Designing a nanobody against an ArsR-type helix-turn-helix protein

A histidine stands out at this site, following three acidic residues in a row and leading into a helix rich in isoleucine. It belongs to the target, a bacterial HTH ArsR-type domain-containing protein, and the binder is a nanobody. All structures and binding outcomes here come from computation, not from experiment.

Target sequence: MKRDIQKQNEEKLCFELAEFFKIFSDSTRIRILNLLKRQELSVGDIAEELKMHQSAISHQLRILKQSRLVKVRREGKNSFYSLDDEHIEIILQYGIDHINERGK

Starting nanobody: QVQLVESGGGLVQAGGTLKLSCAASGSTIIFLLLAWYRQAPGKQRELVASIFVDDSTRYADSVKGRFTISKDNAENTLYLRMNSLKPEDTAVYYCKAFRYSSGRLDKYWGQGTQVTVSS

Computed backbone of the complex, before any changes:
């Protein structure tokens, strides 16, 4: 009984981790997240920086917002995006450090 | 609903040791990221230490070599062992947890435990 619960929890963790890292499997989403480190940008600003259409950027931002990785502040008709929490940057940094450690 | 409860705070003389605990109530949950924060009166809350799901850790420069973060997944408990305590370590210490579930990153804060270091 306790072993079945522990096994179920381990399988749930693996599924949740896999779903979490799927967000980071798209290079555009990673580029957006890196741009939003310690700053707030409009859709137009992000699109200009990444040299992409605003509609594509808006689509990616909606995915990130639904996942609670970014938040939006509305000012009139303008929408400004930032990381939902300072800890998103920390999670990104753990991944970057892992890659750098293996490259050494 | 996940609740985080900190304990182990108190009054200690400079140079002393304390071990803080943060227990997660509810079902057994493995978190993506767990962290300790502290807030001294009149100051902004600052990150002290964090531990990722793969057991990788990070520390603020001010506590490196003195504090150790650890976790026990079976007990759903996060720890902070604080050695060589200084008066500037005086603060309310909070735990924070992150879980990715149902397509969303969920965040939880504890209510804090007071640590006071006298000189």
């Amino acid at each position: 009984m306790k072993r079945d619960i522990q096994k179920q929890n381990e399988e749930k963790l693996c599924f949740e981790l896999a779903e979490f890292f799927k967000i980071f499997s798209d290079s555009t989403r990673i580029r957006i997240l890196n741009l939003l480190k310690r700053q707030e940008l409009s859709v137009g600003d992000i699109a200009e920086e990444l040299k992409m259409h605003q509609s594509a950027i808006s689509h990616q931002l909606r995915i990130l917002k639904q996942s609670r990785l970014v938040k939006v502040r509305r000012e009139g008709k303008n929408s400004f995006y930032s990381l939902d929490d300072e800890h998103i940057e920390i999670i990104l940094q753990y991944g970057i450090d892992h890659i750098n450690e293996r490259g050494k | 609903q996940v609740q985080l409860v900190e304990s182990g705070g108190g009054l200690v003389q400079a140079g002393g040791t304390l071990k803080l605990s943060c227990a997660a109530s509810g079902s057994t949950i493995i978190f993506l990221l767990l962290a300790w924060y502290r807030q001294a009166p009149g100051k902004q809350r600052e990150l002290v230490a964090s531990i990722f799901v793969d057991d990788s850790t990070r520390y603020a420069d001010s506590v490196k070599g003195r504090f150790t973060i650890s976790k026990d997944n079976a007990e759903n408990t996060l720890y902070l062992r604080m050695n060589s305590l200084k008066p500037e370590d005086t603060a309310v210490y909070y735990c924070k947890a992150f879980r990715y579930s149902s397509g969303r990153l969920d965040k939880y804060w504890g209510q804090g435990t007071q640590v006071t270091v006298s000189s």

Residues are numbered sequentially along each chain, not by an antibody scheme. At the start, the nanobody's CDR1 and CDR2 loops cover hydrophobic target residues, including L13, F20, I91 and Y94, while CDR3 reaches the charged E16, R68, D84 and D85. Every substitution is in the nanobody, and each mutant is compared with the parent sequence, meaning the best design so far.

1. What follows from F to L at position 98 and D to N at position 106, both in CDR3? Result: predicted binding is improved. F98 only grazes target H87, whereas L98 packs against target D85. The neutral N106 replaces a salt bridge to target R68 with a hydrogen bond. Elsewhere, binder I30 gains target N9 and E10, and binder Y37 bonds to target E86, while binder S50 and S56 lose target Y94. Neither substitution can be credited alone, and both are carried forward.

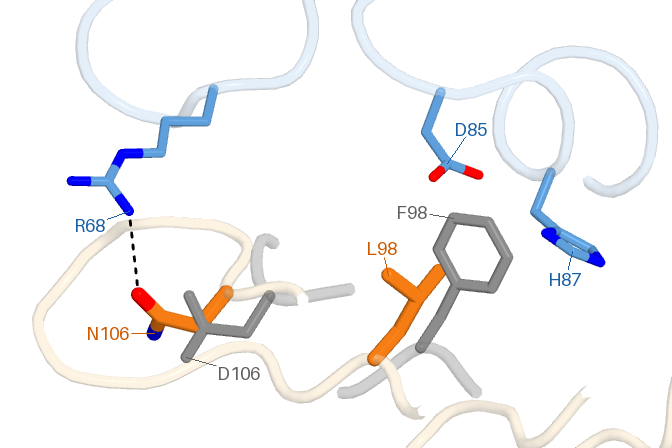
F to L at position 98 and D to N at position 106, with old side chains gray, new ones orange, and target R68, D85 and H87 blue. In every panel, a dashed line is a polar contact in that particular model; the text follows the consensus of the predictions, so the two can differ.

2. How does the nanobody fare with R to G at position 58 in CDR2 and L to R at position 98? Result: predicted binding is greatly reduced, and no reliable pose emerges. In the parent, R58 packs against target I90 and L98 against target D85. Glycine removes a side chain and arginine adds length and charge, so either could be responsible.

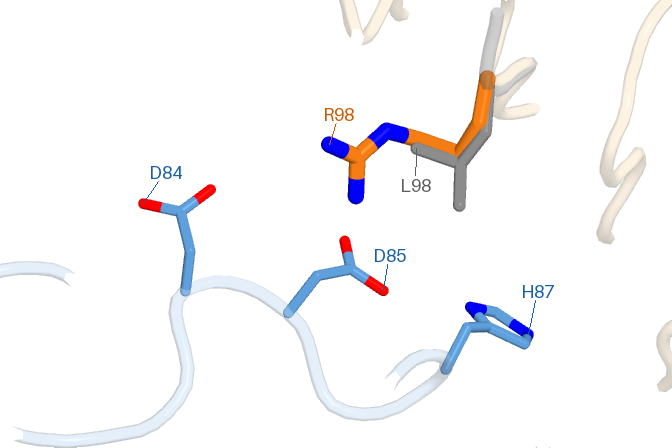
L to R at position 98, laid onto the parent's pose, near target D84, D85 and H87.

3. What about R to F at position 58 with Y to N at position 100 in CDR3? Result: predicted binding is sharply reduced, with no dependable placement on the target. The parent's R58 touches target I90, and its Y100 lies across target E19, F20, I23 and S67. A small, polar asparagine probably cannot cover that patch as a ring does, though its effect is not isolated.

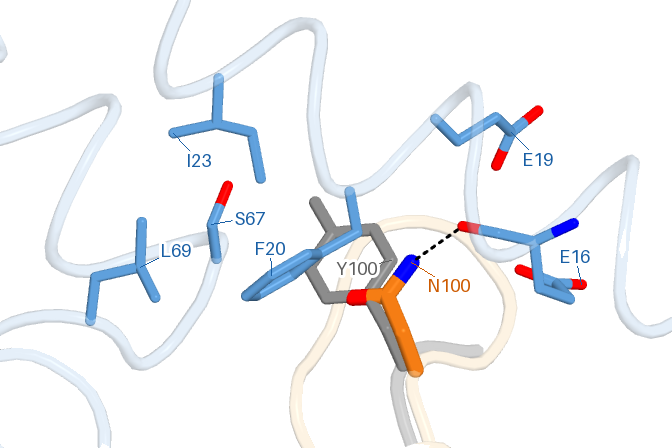
Y to N at position 100, with target E19, F20, I23 and S67.

4. What comes of R to Y at position 99 and Y to F at position 100? Result: there is a large reduction in predicted binding. R99 forms a salt bridge with target E16, despite lying near the positive target K12, whereas Y99 holds no stable contact. F100 keeps target E19, F20 and I23 but loses S67, and binder S50 loses its hydrogen bond to target H87. The missing charge pair is a plausible cause, but the missing hydroxyl at position 100 may also matter.

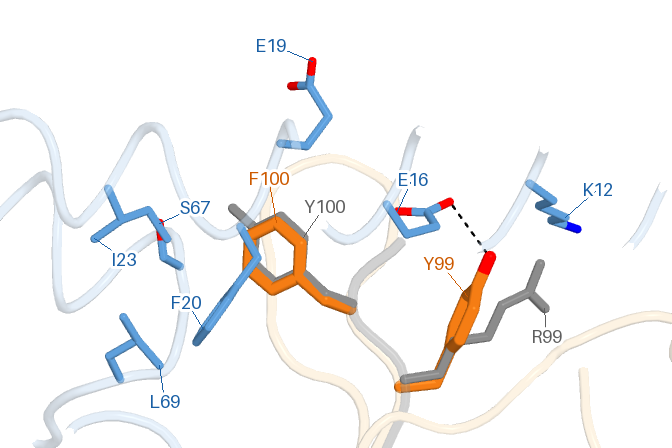
R to Y at position 99 and Y to F at position 100, with target K12, E16, F20 and S67.

5. And if R to Y at position 99 comes with L to W at position 32 in CDR1? Result: predicted binding is reduced. L32 touches target F20, and the larger W32 also reaches E16 and L17. Y99 now packs against and hydrogen-bonds to target E16, but cannot form a salt bridge. Binder N106 also loses its bond to target R68. Both mutants lacking R99 fall behind, which suggests that its charge is useful, although neither changes it alone.

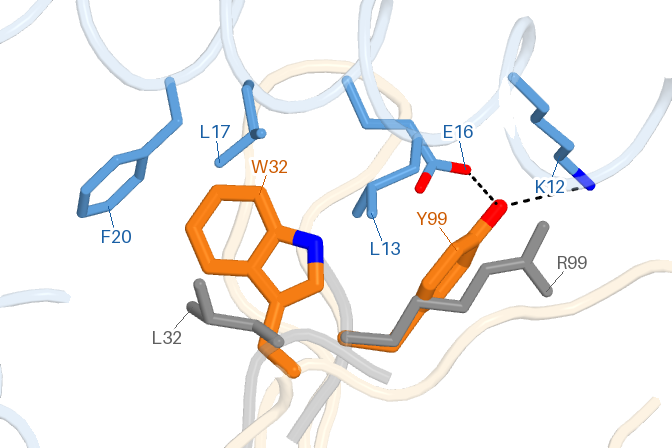
L to W at position 32 and R to Y at position 99, with target E16, L17 and F20.

6. What does R to E at position 104 in CDR3 do? Result: the substitution reduces predicted binding. Both side chains pack against target S67 and R68. Glutamate removes the like-charge pairing with R68, which might be expected to help, but no salt bridge takes its place. The contacts do not explain this loss.

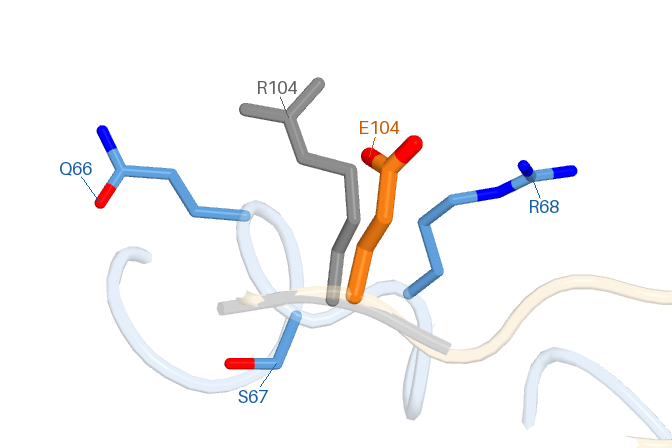
R to E at position 104, with target Q66, S67 and R68.

7. How do L to V at position 33 in CDR1 and V to D at position 53 in CDR2 play out? Result: predicted binding is heavily reduced, and the model finds no trustworthy pose. In the parent, L33 rests on target H87, and V53 on target L13 and L17. Placing a carboxylate against those leucines is probably costly, but the valine at position 33 cannot be cleared.

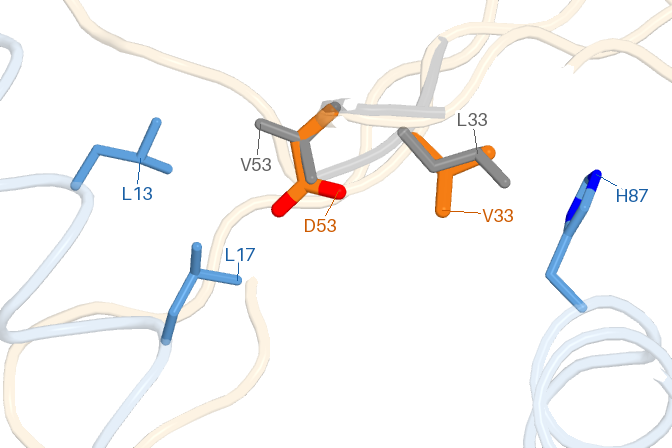
L to V at position 33 and V to D at position 53, laid onto the parent's pose, with target L13, L17 and H87.

8. What happens with L to Y at position 33? Result: predicted binding is reduced. Tyrosine keeps leucine's contact with target H87 and adds I91, and new contacts appear elsewhere, including a salt bridge from binder E75 to target K2. However, binder L47 and S50 both lose target H87. The ring may be too bulky here, displacing its neighbours.

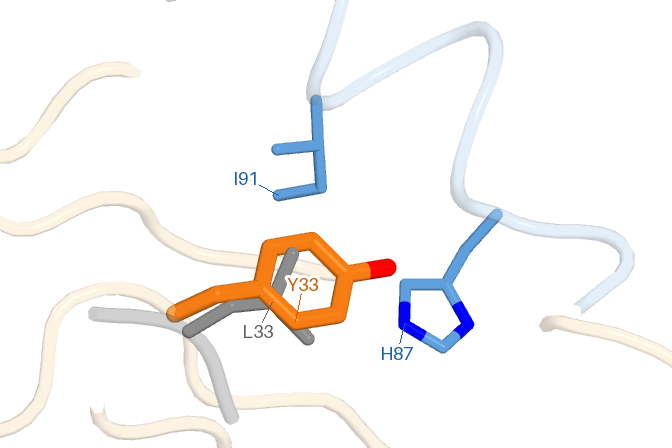
L to Y at position 33, with target H87 and I91.

9. What is the effect of D to T at position 54 in CDR2? Result: this mutant shows reduced predicted binding. Neither residue makes lasting contact with the target, so there is no direct explanation. Binder S56 gains target Y94, while binder L47 and S50 again lose target H87, hinting at a shift in how the loop sits.

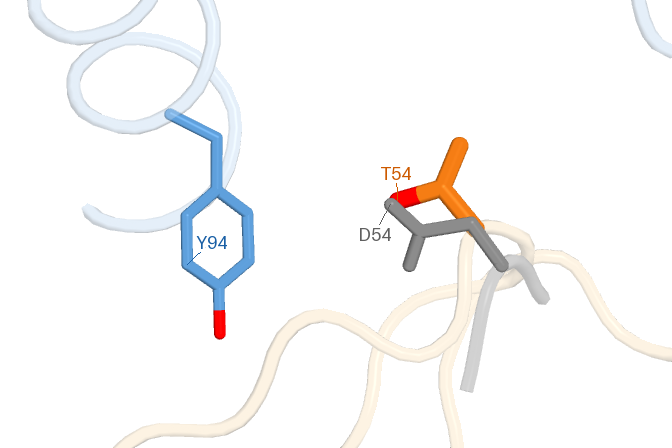
D to T at position 54, with target Y94.

10. Where does L to D at position 105 in CDR3 lead? Result: predicted binding is severely reduced, leaving no credible pose. L105 makes a backbone-to-backbone hydrogen bond with target S67 and packs against target R68 and I88. Even with an arginine nearby, this spot appears to suit a hydrophobic side chain, since a buried aspartate must give up its bound water.

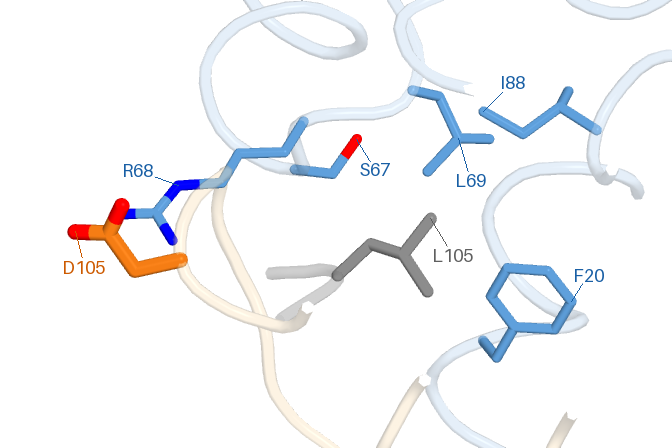
L to D at position 105, laid onto the parent's pose, with target S67, R68 and I88.

11. What does R to Y at position 58 bring? Result: predicted binding is improved, and the substitution joins the parent sequence. Both residues pack against target I90, while binder K96 loses a hydrogen bond to target H87 and binder Y100 loses target I23. The contacts alone do not account for the gain, though an uncharged ring may be a better partner for isoleucine. If so, the loss in mutant 3, which also has a ring here, more likely stems from position 100.

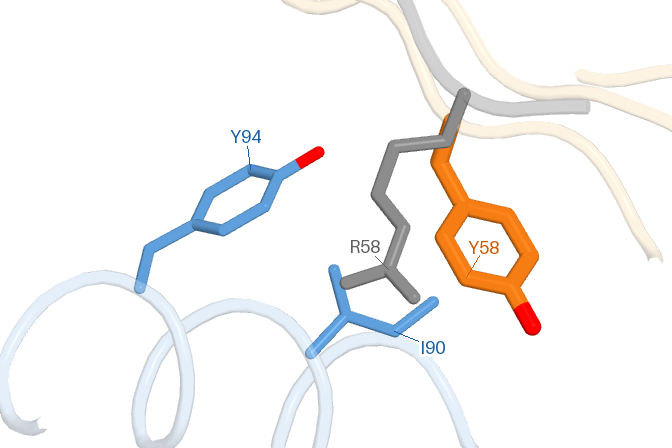
R to Y at position 58, with target I90 and Y94.

12. How do T to Y at position 28 and L to P at position 33, both in CDR1, turn out? Result: predicted binding is greatly reduced, and the pose is too uncertain to interpret. The parent's T28 hydrogen-bonds to target N9, with backbone taking part, and L33 touches target H87. Tyrosine may not fit the short-range bonding, or proline may distort the backbone.

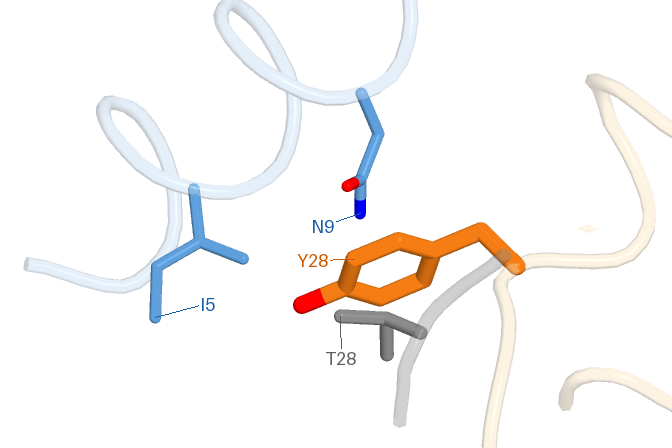
T to Y at position 28, laid onto the parent's pose, with target I5 and N9.

13. What follows from V to Y at position 53 and L to H at position 105? Result: predicted binding is strongly reduced. Y53 keeps valine's contact with target L13 and adds L17. H105 keeps the backbone bond to target S67 and the packing on R68, and adds L69 and I88. More contact is evidently not enough. Crowding at position 53 or polarity at position 105 could be the cause.

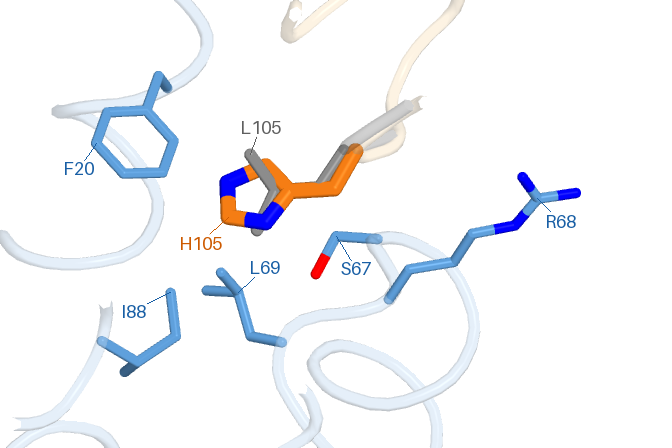
L to H at position 105, with target S67, R68, L69 and I88.

14. What about L to A at position 33 with S to G at position 102 in CDR3? Result: predicted binding is improved, and both substitutions are kept. A33 only brushes target H87, where leucine packed against it. Binder F52 now packs on that histidine, while binder L47 loses it. Position 102 has no stable target contact before or after. Alanine may make room for F52, or glycine may relax CDR3, and this mutant cannot separate the two.

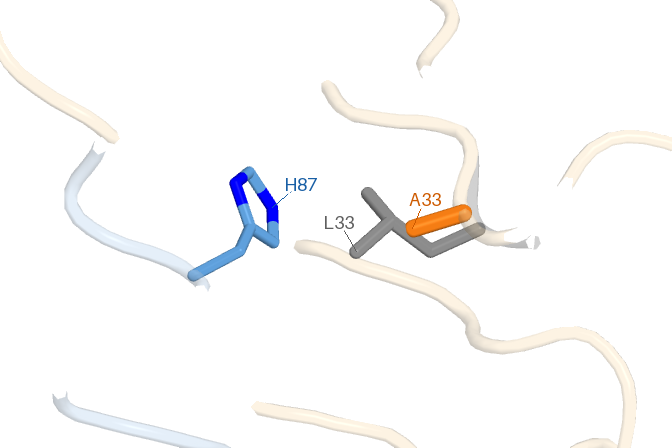
L to A at position 33, with target H87.

15. What comes of S to W at position 56 in CDR2? Result: predicted binding is essentially unchanged, so the parent stays. Serine hardly reaches target Y94, whereas tryptophan packs against both I90 and Y94. Binder F52 and T57 lose their own contacts with Y94, so the gains and losses may cancel.

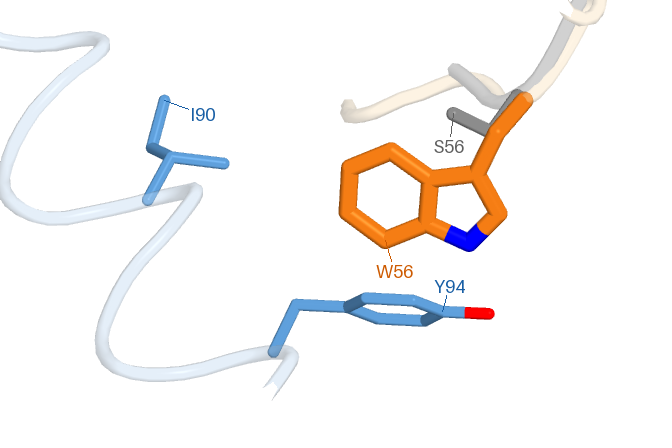
S to W at position 56, with target I90 and Y94.

16. What does S to A at position 101 in CDR3 do? Result: predicted binding stays about level, and the substitution is not kept. Both residues only skim target E16, so the hydroxyl seems to contribute little in this parent. Binder F52 loses target Y94 without an evident cost.

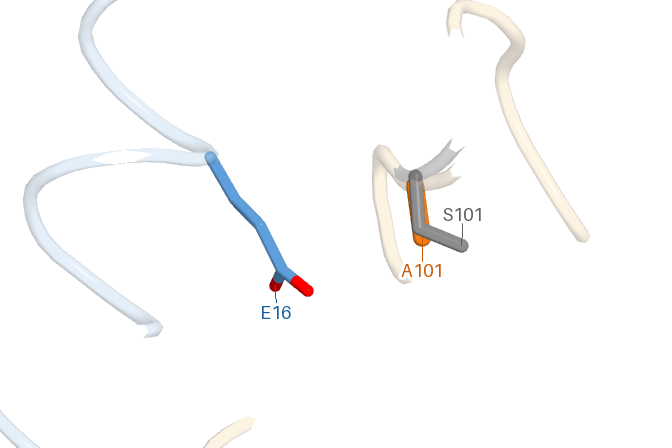
S to A at position 101, with target E16.

The best design overall is mutant 14, with a confidently modelled interface and predicted binding greatly improved over the start. It carries A33, Y58, L98, G102 and N106.

Final nanobody: QVQLVESGGGLVQAGGTLKLSCAASGSTIIFLALAWYRQAPGKQRELVASIFVDDSTYYADSVKGRFTISKDNAENTLYLRMNSLKPEDTAVYYCKALRYSGGRLNKYWGQGTQVTVSS

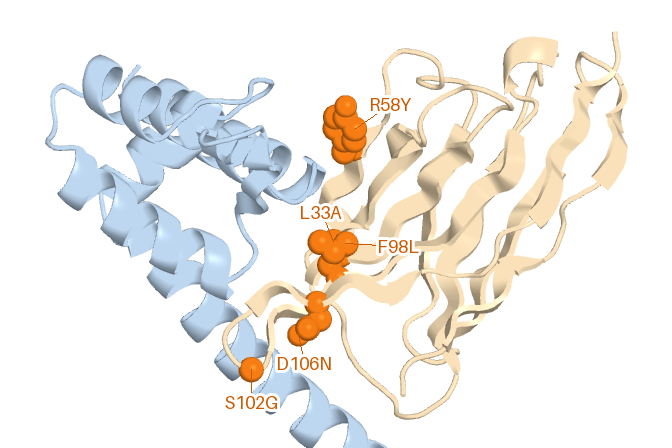
The final complex, with the target pale blue, the binder pale orange and side chains that differ from the start as orange spheres.

What does this target want from a binder? Around target H87, I90, I91 and Y94, the predictions favor aromatic packing from binder F52 and Y58, with L98 and the framework's Y37 also against the histidine. Binder S50 hydrogen-bonds to that histidine, and mutants that lose this bond fare worse. Alanine suits position 33, at least alongside G102, while tyrosine does not.

Along the target helix running from N9 to F20, the favored design offers hydrogen bonds from T28, aliphatic side chains at positions 30, 32 and 53, a positive R99 for target E16, and the Y100 ring over target F20. Near target S67 and R68, it keeps R104, a hydrophobic L105 and a hydrogen-bonding N106. Binder K96 and K107 pair with target D85 and D84, respectively.

The predictions argue against acidic residues at positions 104 and 105 and, less directly, against a charge at position 53 or the replacement of R99 or Y100. They also caution against adding bulk simply to touch more of the target, since the larger rings tried at positions 32, 33, 53 and 56 widen contact without improving predicted binding.